# Editing a nanobody against a family 57 glycoside hydrolase protein

The target is a bacterial glycoside hydrolase family 57 N-terminal domain-containing protein.

Target sequence: MSAPLPAKAEEPASARLYGYTFFHLNLCFSSIEEEQRAQVIARCYWPMLALASEHGIPLGIEASGYTLEEIEKRDPAWIAQMRHLIGLGLVEFIGSGYAQLIGPLVPARVTQANLLHGAQVYQRLIGTQPTLALINEQAYSAGLIPLYREAGYRAVLMDWDN

Starting nanobody, numbered sequentially along the chain: EVKLVESGGGLVQPGGSLRLSCAASGSSRIIYIFGWYRQTPGKQRDLVADINKDGSTLYGDSVKGRFTISRDNTKNTVYLQMNSLKPEDTAVYYCYGAEIGKAAYWGQGTQVTVSS

Backbone model:
């Protein structure tokens, strides 16, 4: 089944394609060894901020509360610079909770606590509660939506192929 | 070792103004992020404002429009102009600085009291 494409027509100047790019930052639940974390911040994470600050390329950044605390311990200037870029509208921060959980595999109260603890870290480190959340991997269930709503999220990103 | 020294705190009436200063010594590099936090007893430190080396600023919601942060990179000094002060601004104000790849530096704090 296919929908017919519209005939070629001159589009008004206001018709546009919008792209959205974000980076998932994960120091804990990846192949990155603990001793390599400072180098990942220096060699990977700082250049991501430079795309926004030096080249004006807007981007999204998603990180768990745990990853943000690991960055804070090692390089708090990065956290502060990200806050500045969020305030300038060059970075949009996307939340996910304190740790990466597979939500359907844990009791609802554990998911709730994880989201609320993550929100506390986000408020402390970036000065705001994100309103967009990433639901990672194959962790989505419709029963999770009220828990995200209670934690202050208004929308979620979901991986289509997860 | 980088040291941060605050000055300019004190007692002021509601609606008044104060200017805080914080000078960094012991570093040949420009502090990448300079800023101010404040703390009331029994509570965590709250961000008041900070400013990066290129002049970009960020303010806490409760002070936006009333406080202005600025810096002088030749003196490695950050300033906080506090206008329209309210009793809820009463706190110890801490200067902080952050260099890339290092833990943050903190001042000893300066008391600001807004009281009639």
């Amino acid at each position: 089944m296919s929908a017919p494409l519209p005939a070629k027509a001159e589009e008004p100047a206001s018709a546009r394609l919008y792209g959205y790019t974000f980076f998932h930052l994960n120091l804990c639940f990846s192949s990155i060894e603990e001793e390599q974390r400072a180098q990942v911040i220096a060699r990977c994470y700082w250049p991501m901020l430079a795309l926004a600050s030096e080249h004006g390329i807007p981007l999204g950044i998603e990180a768990s509360g745990y990853t943000l605390e690991e960055i804070e311990k090692r390089d708090p200037a990065w956290i502060a610079q990200m806050r500045h870029l969020i305030g300038l509208g060059l970075v949009e921060f996307i939340g996910s909770g304190y740790a990466q959980l597979i939500g359907p595999l844990v009791p609802a109260r554990v998911t709730q606590a994880n989201l609320l603890h993550g929100a506390q870290v986000y408020q402390r480190l970036i000065g705001t509660q994100p309103t967009l959340a990433l639901i990672n991997e194959q962790a989505y269930s419709a029963g999770l939506i009220p828990l995200y709503r209670e934690a202050g999220y208004r929308a979620v990103l979901m991986d289509w192929d997860n | 070792e980088v040291k941060l020294v605050e000055s300019g705190g004190g007692l002021v009436q509601p609606g008044g103004s104060l200017r805080l200063s914080c000078a960094a010594s012991g570093s040949s590099r420009i502090i990448y992020i300079f800023g101010w936090y404040r703390q009331t007893p029994g509570k965590q430190r709250d961000l008041v404002a900070d400013i990066n080396k290129d002049g970009s600023t960020l303010y806490g919601d409760s002070v936006k429009g009333r406080f202005t942060i600025s810096r002088d990179n030749t003196k490695n000094t950050v300033y906080l102009q506090m206008n329209s002060l309210k009793p809820e601004d009463t706190a110890v104000y801490y200067c902080y600085g952050a260099e890339i790849g290092k833990a943050a530096y903190w001042g000893q704090g300066t008391q600001v009291t807004v009281s009639s």

All structures and binding outcomes here are computed predictions, not measurements.

## L58→H

Is predicted binding better after L58→H? No, it's far worse. In the starting design, our first template, this CDR2 leucine rests against the target's R83. With histidine, the binder can't be placed reliably, so a rigid, polar ring may fit poorly beside that arginine.

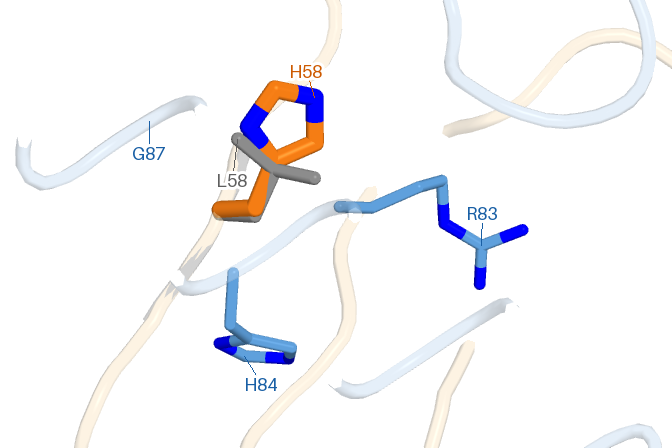
L58→H overlaid on the template's pose, with the old side chain gray, the new one orange and target residues R83, H84 and G87 blue. The close-ups each come from a single predicted structure, whose polar contacts are dashed; the text follows the consensus of the predictions, so the two can differ.

## Y32→F, I51→F, I100→Y and A104→P

If we make these edits, do we lose affinity? Yes, predicted affinity falls sharply. The template's Y32 (CDR1) and I100 (CDR3) both lie against target W46, while I51 and A104 only graze the target. The variant has no dependable pose, and the lost hydroxyl, added rings and backbone-stiffening proline are all suspects.

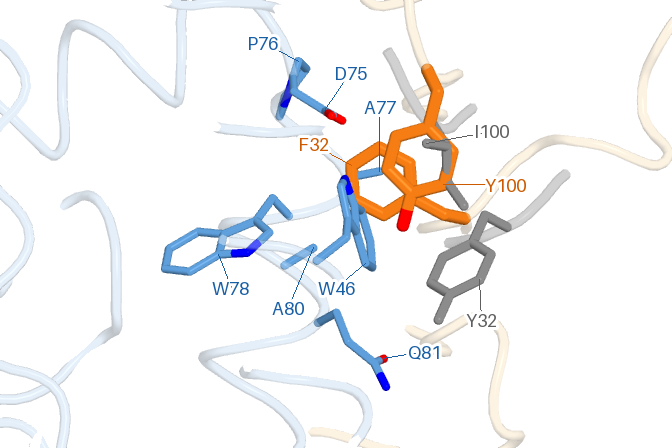
I100→Y and Y32→F overlaid on the template's pose, near target W46, A77 and Q81.

## L58→A

Is modelled binding worse or better with L58→A? Better. Alanine keeps the leucine's contact with target R83 and also meets target H84. Elsewhere, binder N52 settles against H84, while binder Y32 loses its packing with target Q81. Given the histidine result, a small side chain may let CDR2 sit more comfortably on this helix. This variant becomes the template.

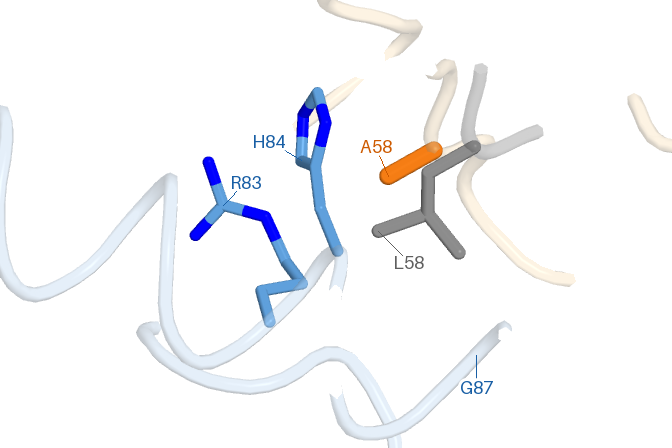
L58→A beside target R83, H84 and G87.

## Y32→W

How does Y32→W rate as a change to predicted binding? Neutral, most likely. The template's tyrosine lies against target W46 and A77, and tryptophan keeps both while reaching target Q81. Either aromatic seems able to cover this patch, but the added contact brings no clear gain, so the template keeps Y32.

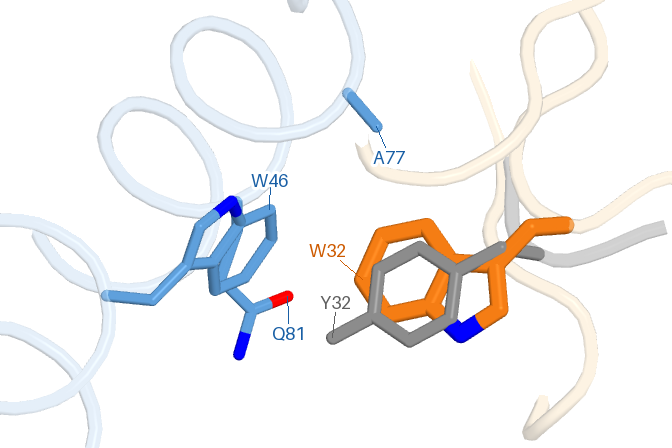
Y32→W with target W46, A77 and Q81.

## Y96→L, I100→Q, G101→S and A104→I

Should we expect these CDR3 edits to improve the binder? No, expect a steep decline. In the template, I100 meets target W46 and the G101 backbone hydrogen-bonds to target D75, while binder Y96 and A104 make only glancing contact. No convincing complex emerges for the variant. Polar glutamine might suit W46 poorly, or serine might restrict the loop, but neither is tested alone.

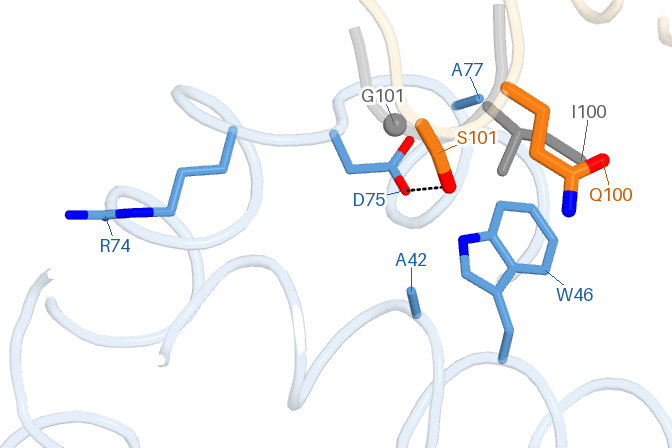
G101→S and I100→Q near target W46, R74 and D75.

## N52→Y

Is N52→Y harmful or helpful? Very harmful, according to the prediction. The CDR2 asparagine hydrogen-bonds to target Q81 and leans on target H84. Tyrosine leaves the binder's placement uncertain, perhaps because its long, rigid side chain is hard to accommodate against the helix.

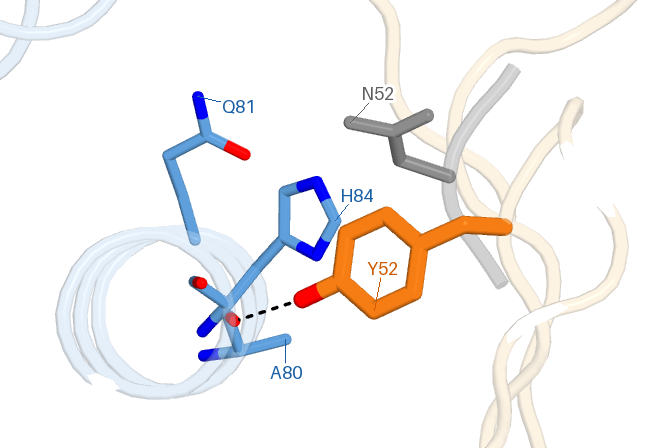
N52→Y beside target A80, Q81 and H84.

## I51→L, Y96→V, A98→I and G101→I

Is computed binding better after these edits? No, it's much worse. The template's A98 tucks against target P76 and A77, and its G101 bonds through the backbone to target D75. Binder I51 and Y96 are peripheral. Replacing two tiny CDR3 residues with isoleucine could crowd the interface, though without a trustworthy pose that remains a guess.

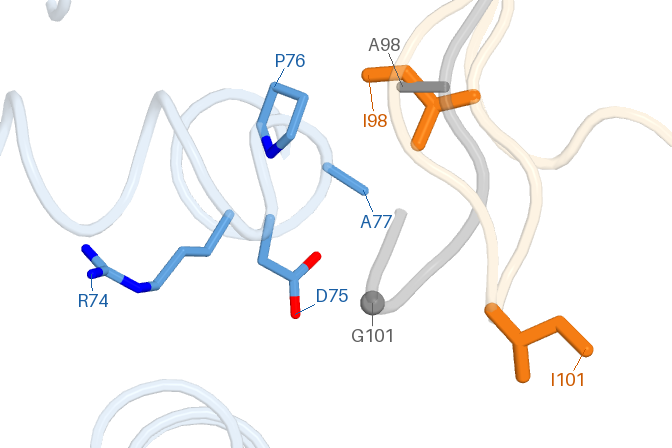
A98→I and G101→I overlaid on the template's pose, by target R74, D75, P76 and A77.

## D50→L, I51→T, A58→V and G101→S

Do these edits cost us affinity? Yes, modelled affinity drops a long way. The template's D50, in CDR2, forms a salt bridge with target R83 and a hydrogen bond with target H84, and a leucine side chain can make neither. The other edits enlarge binder A58 and G101 and make the peripheral position 51 polar. No reliable pose results, and the lost charge is only one plausible cause.

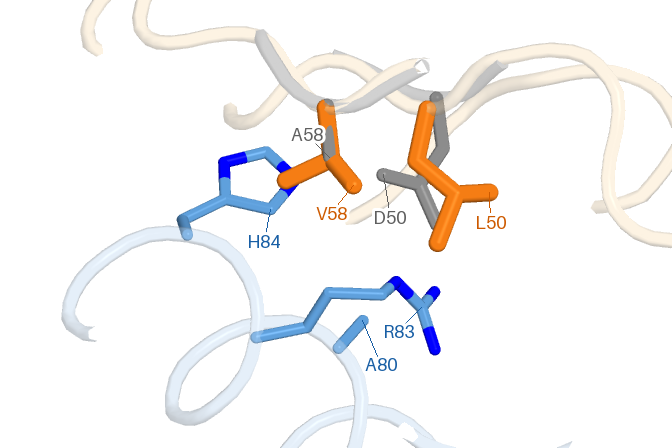
D50→L and A58→V overlaid on the template's pose, with target A80, R83 and H84.

## Y32→A

Is predicted binding worse or better with Y32→A? Far worse. Alanine removes the ring that covers target W46 and A77, and the binder no longer docks convincingly. Since tryptophan is tolerated here, the position appears to need a broad side-chain surface.

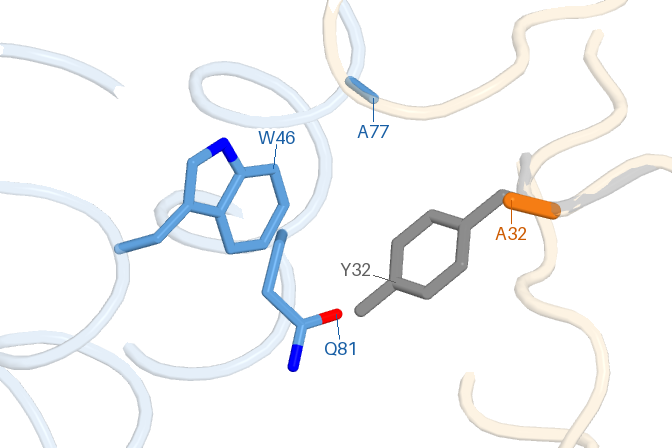
Y32→A overlaid on the template's pose, near target W46, A77 and Q81.

## I33→V, N52→L, S56→G and I100→R

How do these edits rate for predicted binding? Strongly beneficial, most likely. Binder L52 gives up asparagine's hydrogen bond and lies across target A80, Q81 and H84. In CDR1, V33 keeps isoleucine's contacts with target A77 and A80. In CDR3, R100 still meets target W46, a reasonable pairing because arginine can lie along an aromatic ring.

Binder G56 loses serine's hydrogen bonds to H84, but the backbone of neighbouring T57 now bonds to that histidine. Binder Y32 gains a hydrogen bond to Q81, while binder D50 loses its bond to H84 and binder A98 its packing with A77.

A better nonpolar fit along the helix may explain the gain, though no single edit can take the credit. This variant becomes the template.

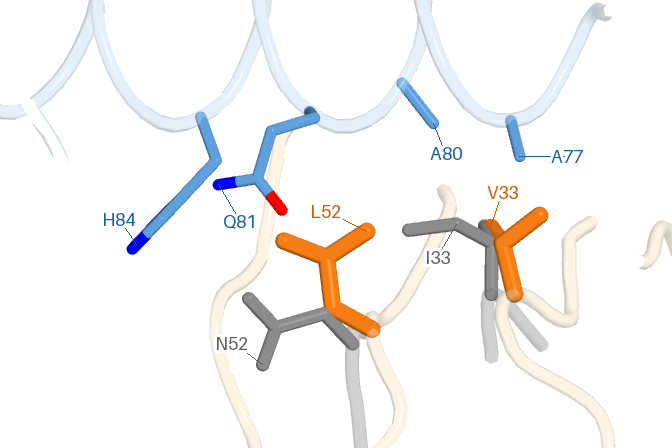
N52→L and I33→V with target A77, A80, Q81 and H84.

## D50→N, L52→F, Y96→Q and K102→Y

Are these edits harmful or helpful? Very harmful, the prediction suggests. The binder adopts a different pose. Its neutral N50 loses the salt bridge to target R83, and its Q96 trades tyrosine's hydrogen bond to R83 for contacts with target P76 and A77. The backbone bond between binder position 102 and target R74 also goes, although binder F52 keeps leucine's partners. Releasing R83 may be what lets the binder shift.

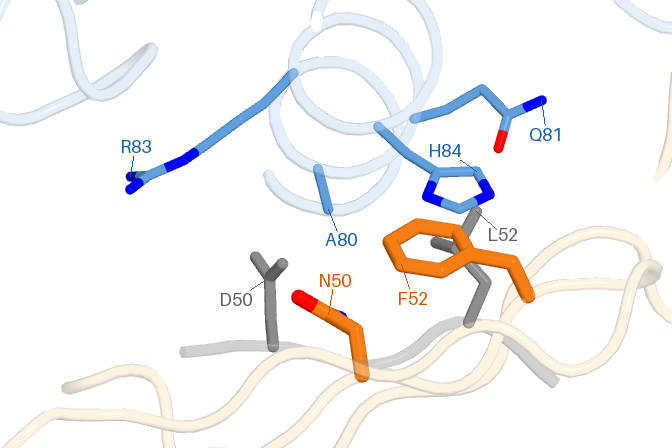
L52→F and D50→N near target A80, Q81, R83 and H84.

## D50→E, T57→S, R100→N and G101→R

If we introduce these edits, should the binder improve? No, expect a large decline. Binder E50 keeps the salt bridge to target R83, and binder R101 keeps the backbone bond to target D75 while reaching target A42. However, the shorter N100 only brushes target W46, S57 loses the backbone bond to target H84, and binder A58 and Y96 lose their hold on R83. Preserving the salt bridge is apparently not enough.

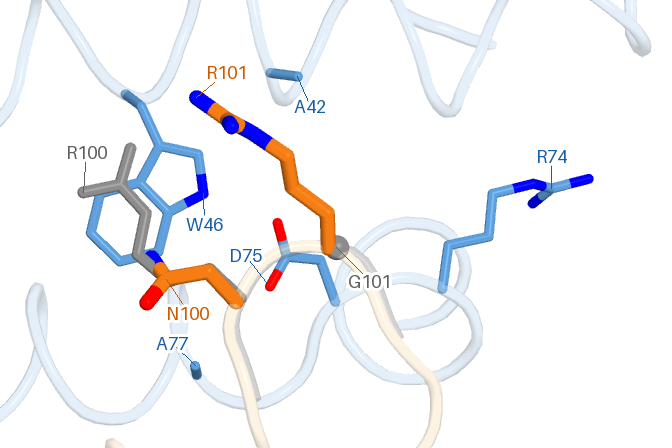
G101→R and R100→N with target A42, W46 and D75.

## D50→K, G56→D, T57→P and A104→F

Is modelled binding better after these edits? No, it's far worse. Lysine puts a positive charge where the template's D50 pairs with target R83. Proline constrains the backbone where binder T57 bonds to target H84, and the other edits add bulk at lightly contacting positions. Charge repulsion is a reasonable suspicion, but the variant's pose is too uncertain to confirm it.

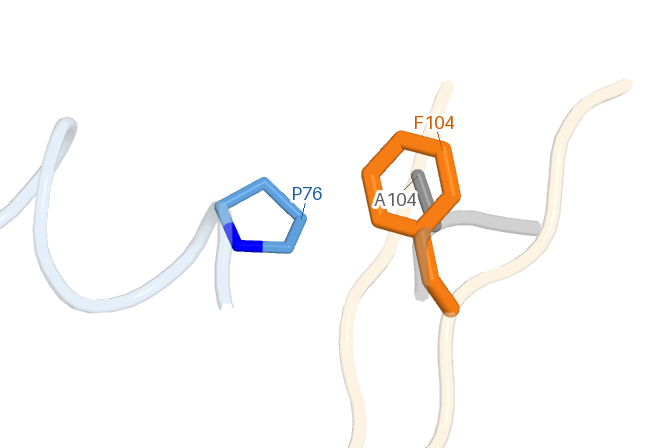
A104→F overlaid on the template's pose, beside target P76.

## L52→W

If we make L52→W, do we lose affinity? Yes, computed affinity falls steeply. Tryptophan keeps leucine's contacts with target A80, Q81 and H84 and adds a hydrogen bond to Q81, while binder A98 regains target A77. These contacts don't explain the loss. Together with the earlier tyrosine result, it suggests that large aromatics suit position 52 poorly.

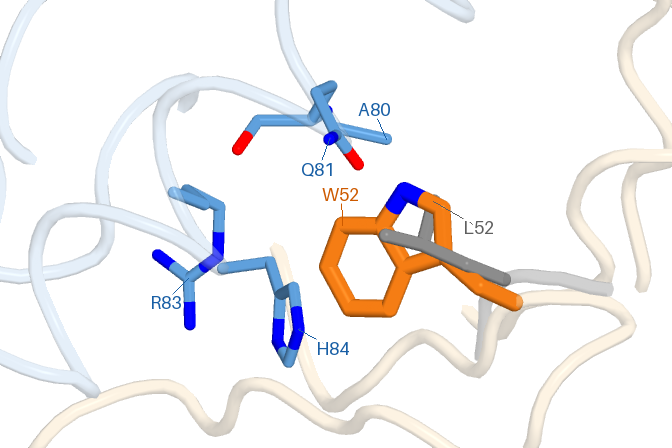
L52→W against target A80, Q81, R83 and H84.

## V33→W, D50→Y, T57→L and R100→W

Is predicted binding worse or better with these edits? Much worse. Large rings replace the template's compact V33 against target A77 and A80, its charged D50 at target R83, and its flexible R100 at target W46. Binder T57, which bonds to target H84, changes too. The variant finds no clear placement, possibly through crowding combined with the missing salt bridge.

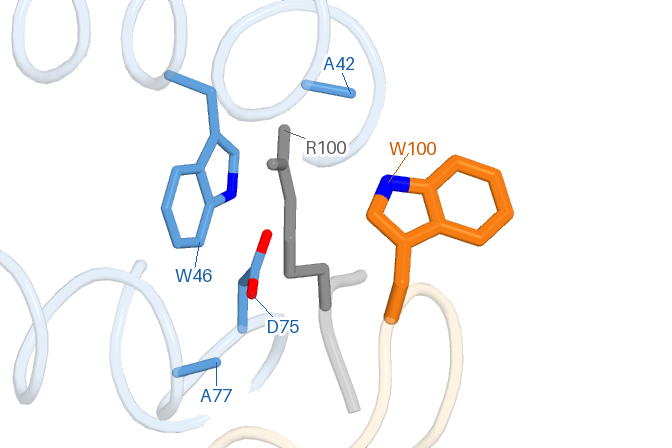
R100→W overlaid on the template's pose, near target A42, W46, D75 and A77.

## L52→Y, T57→Q, E99→V and K102→H

How should we rate these edits for modelled binding? Very harmful, most likely. The template's T57 and K102 make backbone hydrogen bonds to target H84 and R74 respectively, while its E99 skims target D75 and A77. The variant's docking is unresolved. Tyrosine at binder position 52 is a natural suspect, having fared badly alone in an earlier template, but the other edits may contribute.

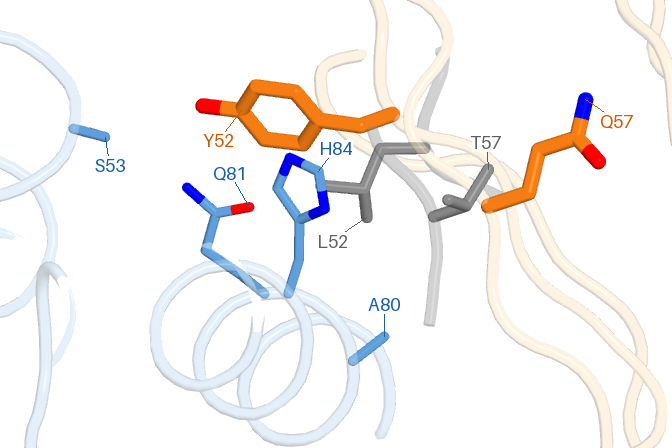
L52→Y and T57→Q near target A80, Q81 and H84.

## Y32→L, D50→K, G56→P and A58→G

Should we expect an improvement from these edits? No, expect a severe decline. Binder L32 lacks the ring that meets target W46 and A77 and the hydroxyl available to target Q81. Around target R83, lysine reverses D50's charge and glycine removes A58's methyl group, while proline stiffens the same CDR2 loop. With no credible pose, these effects can't be separated.

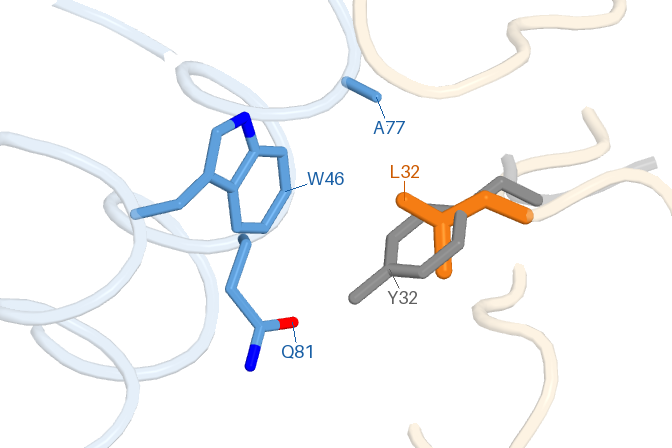
Y32→L with target W46, A77 and Q81.

## What this target wants from a binder

The best design combines L58→A with I33→V, N52→L, S56→G and I100→R. It is predicted to bind far better than the start, with a confidently modelled interface.

Final sequence: EVKLVESGGGLVQPGGSLRLSCAASGSSRIIYVFGWYRQTPGKQRDLVADILKDGGTAYGDSVKGRFTISRDNTKNTVYLQMNSLKPEDTAVYYCYGAERGKAAYWGQGTQVTVSS

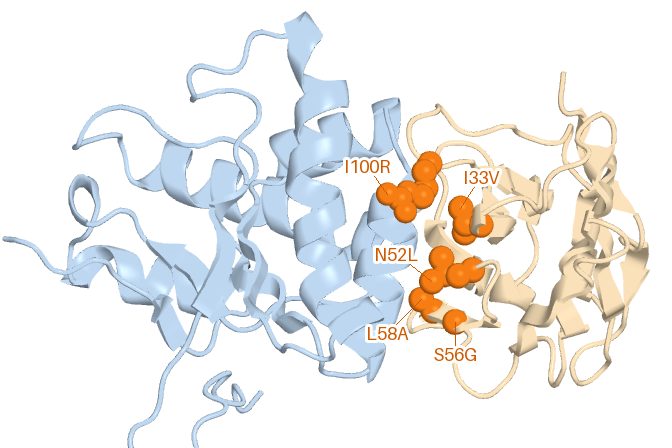
The whole final complex, with the target pale blue, the binder pale orange and side chains that differ from the start as orange spheres.

The predictions favor compact side chains along the target helix that runs through A77 to H84. Binder V33 covers target A77 and A80, binder L52 spans target A80, Q81 and H84, and binder A58 sits against target R83. Only the alanine's benefit is shown in isolation.

They also favor keeping target R83 well surrounded, with a salt bridge from binder D50, a hydrogen bond from binder Y96 and packing from framework L47. Every variant that replaces D50 fares far worse, though each carries other edits too.

At target W46, the preferred partners are an aromatic at binder position 32, where tyrosine and tryptophan perform alike, and a side chain at 100 that can pack against the ring, such as arginine or isoleucine. Nearby in CDR3, small A98 meets target P76, while the backbones of G101 and K102 bond to target D75 and R74.

The predictions argue against alanine at binder position 32, histidine at 58 and large aromatics at 52, even when a bigger ring appears to add contacts.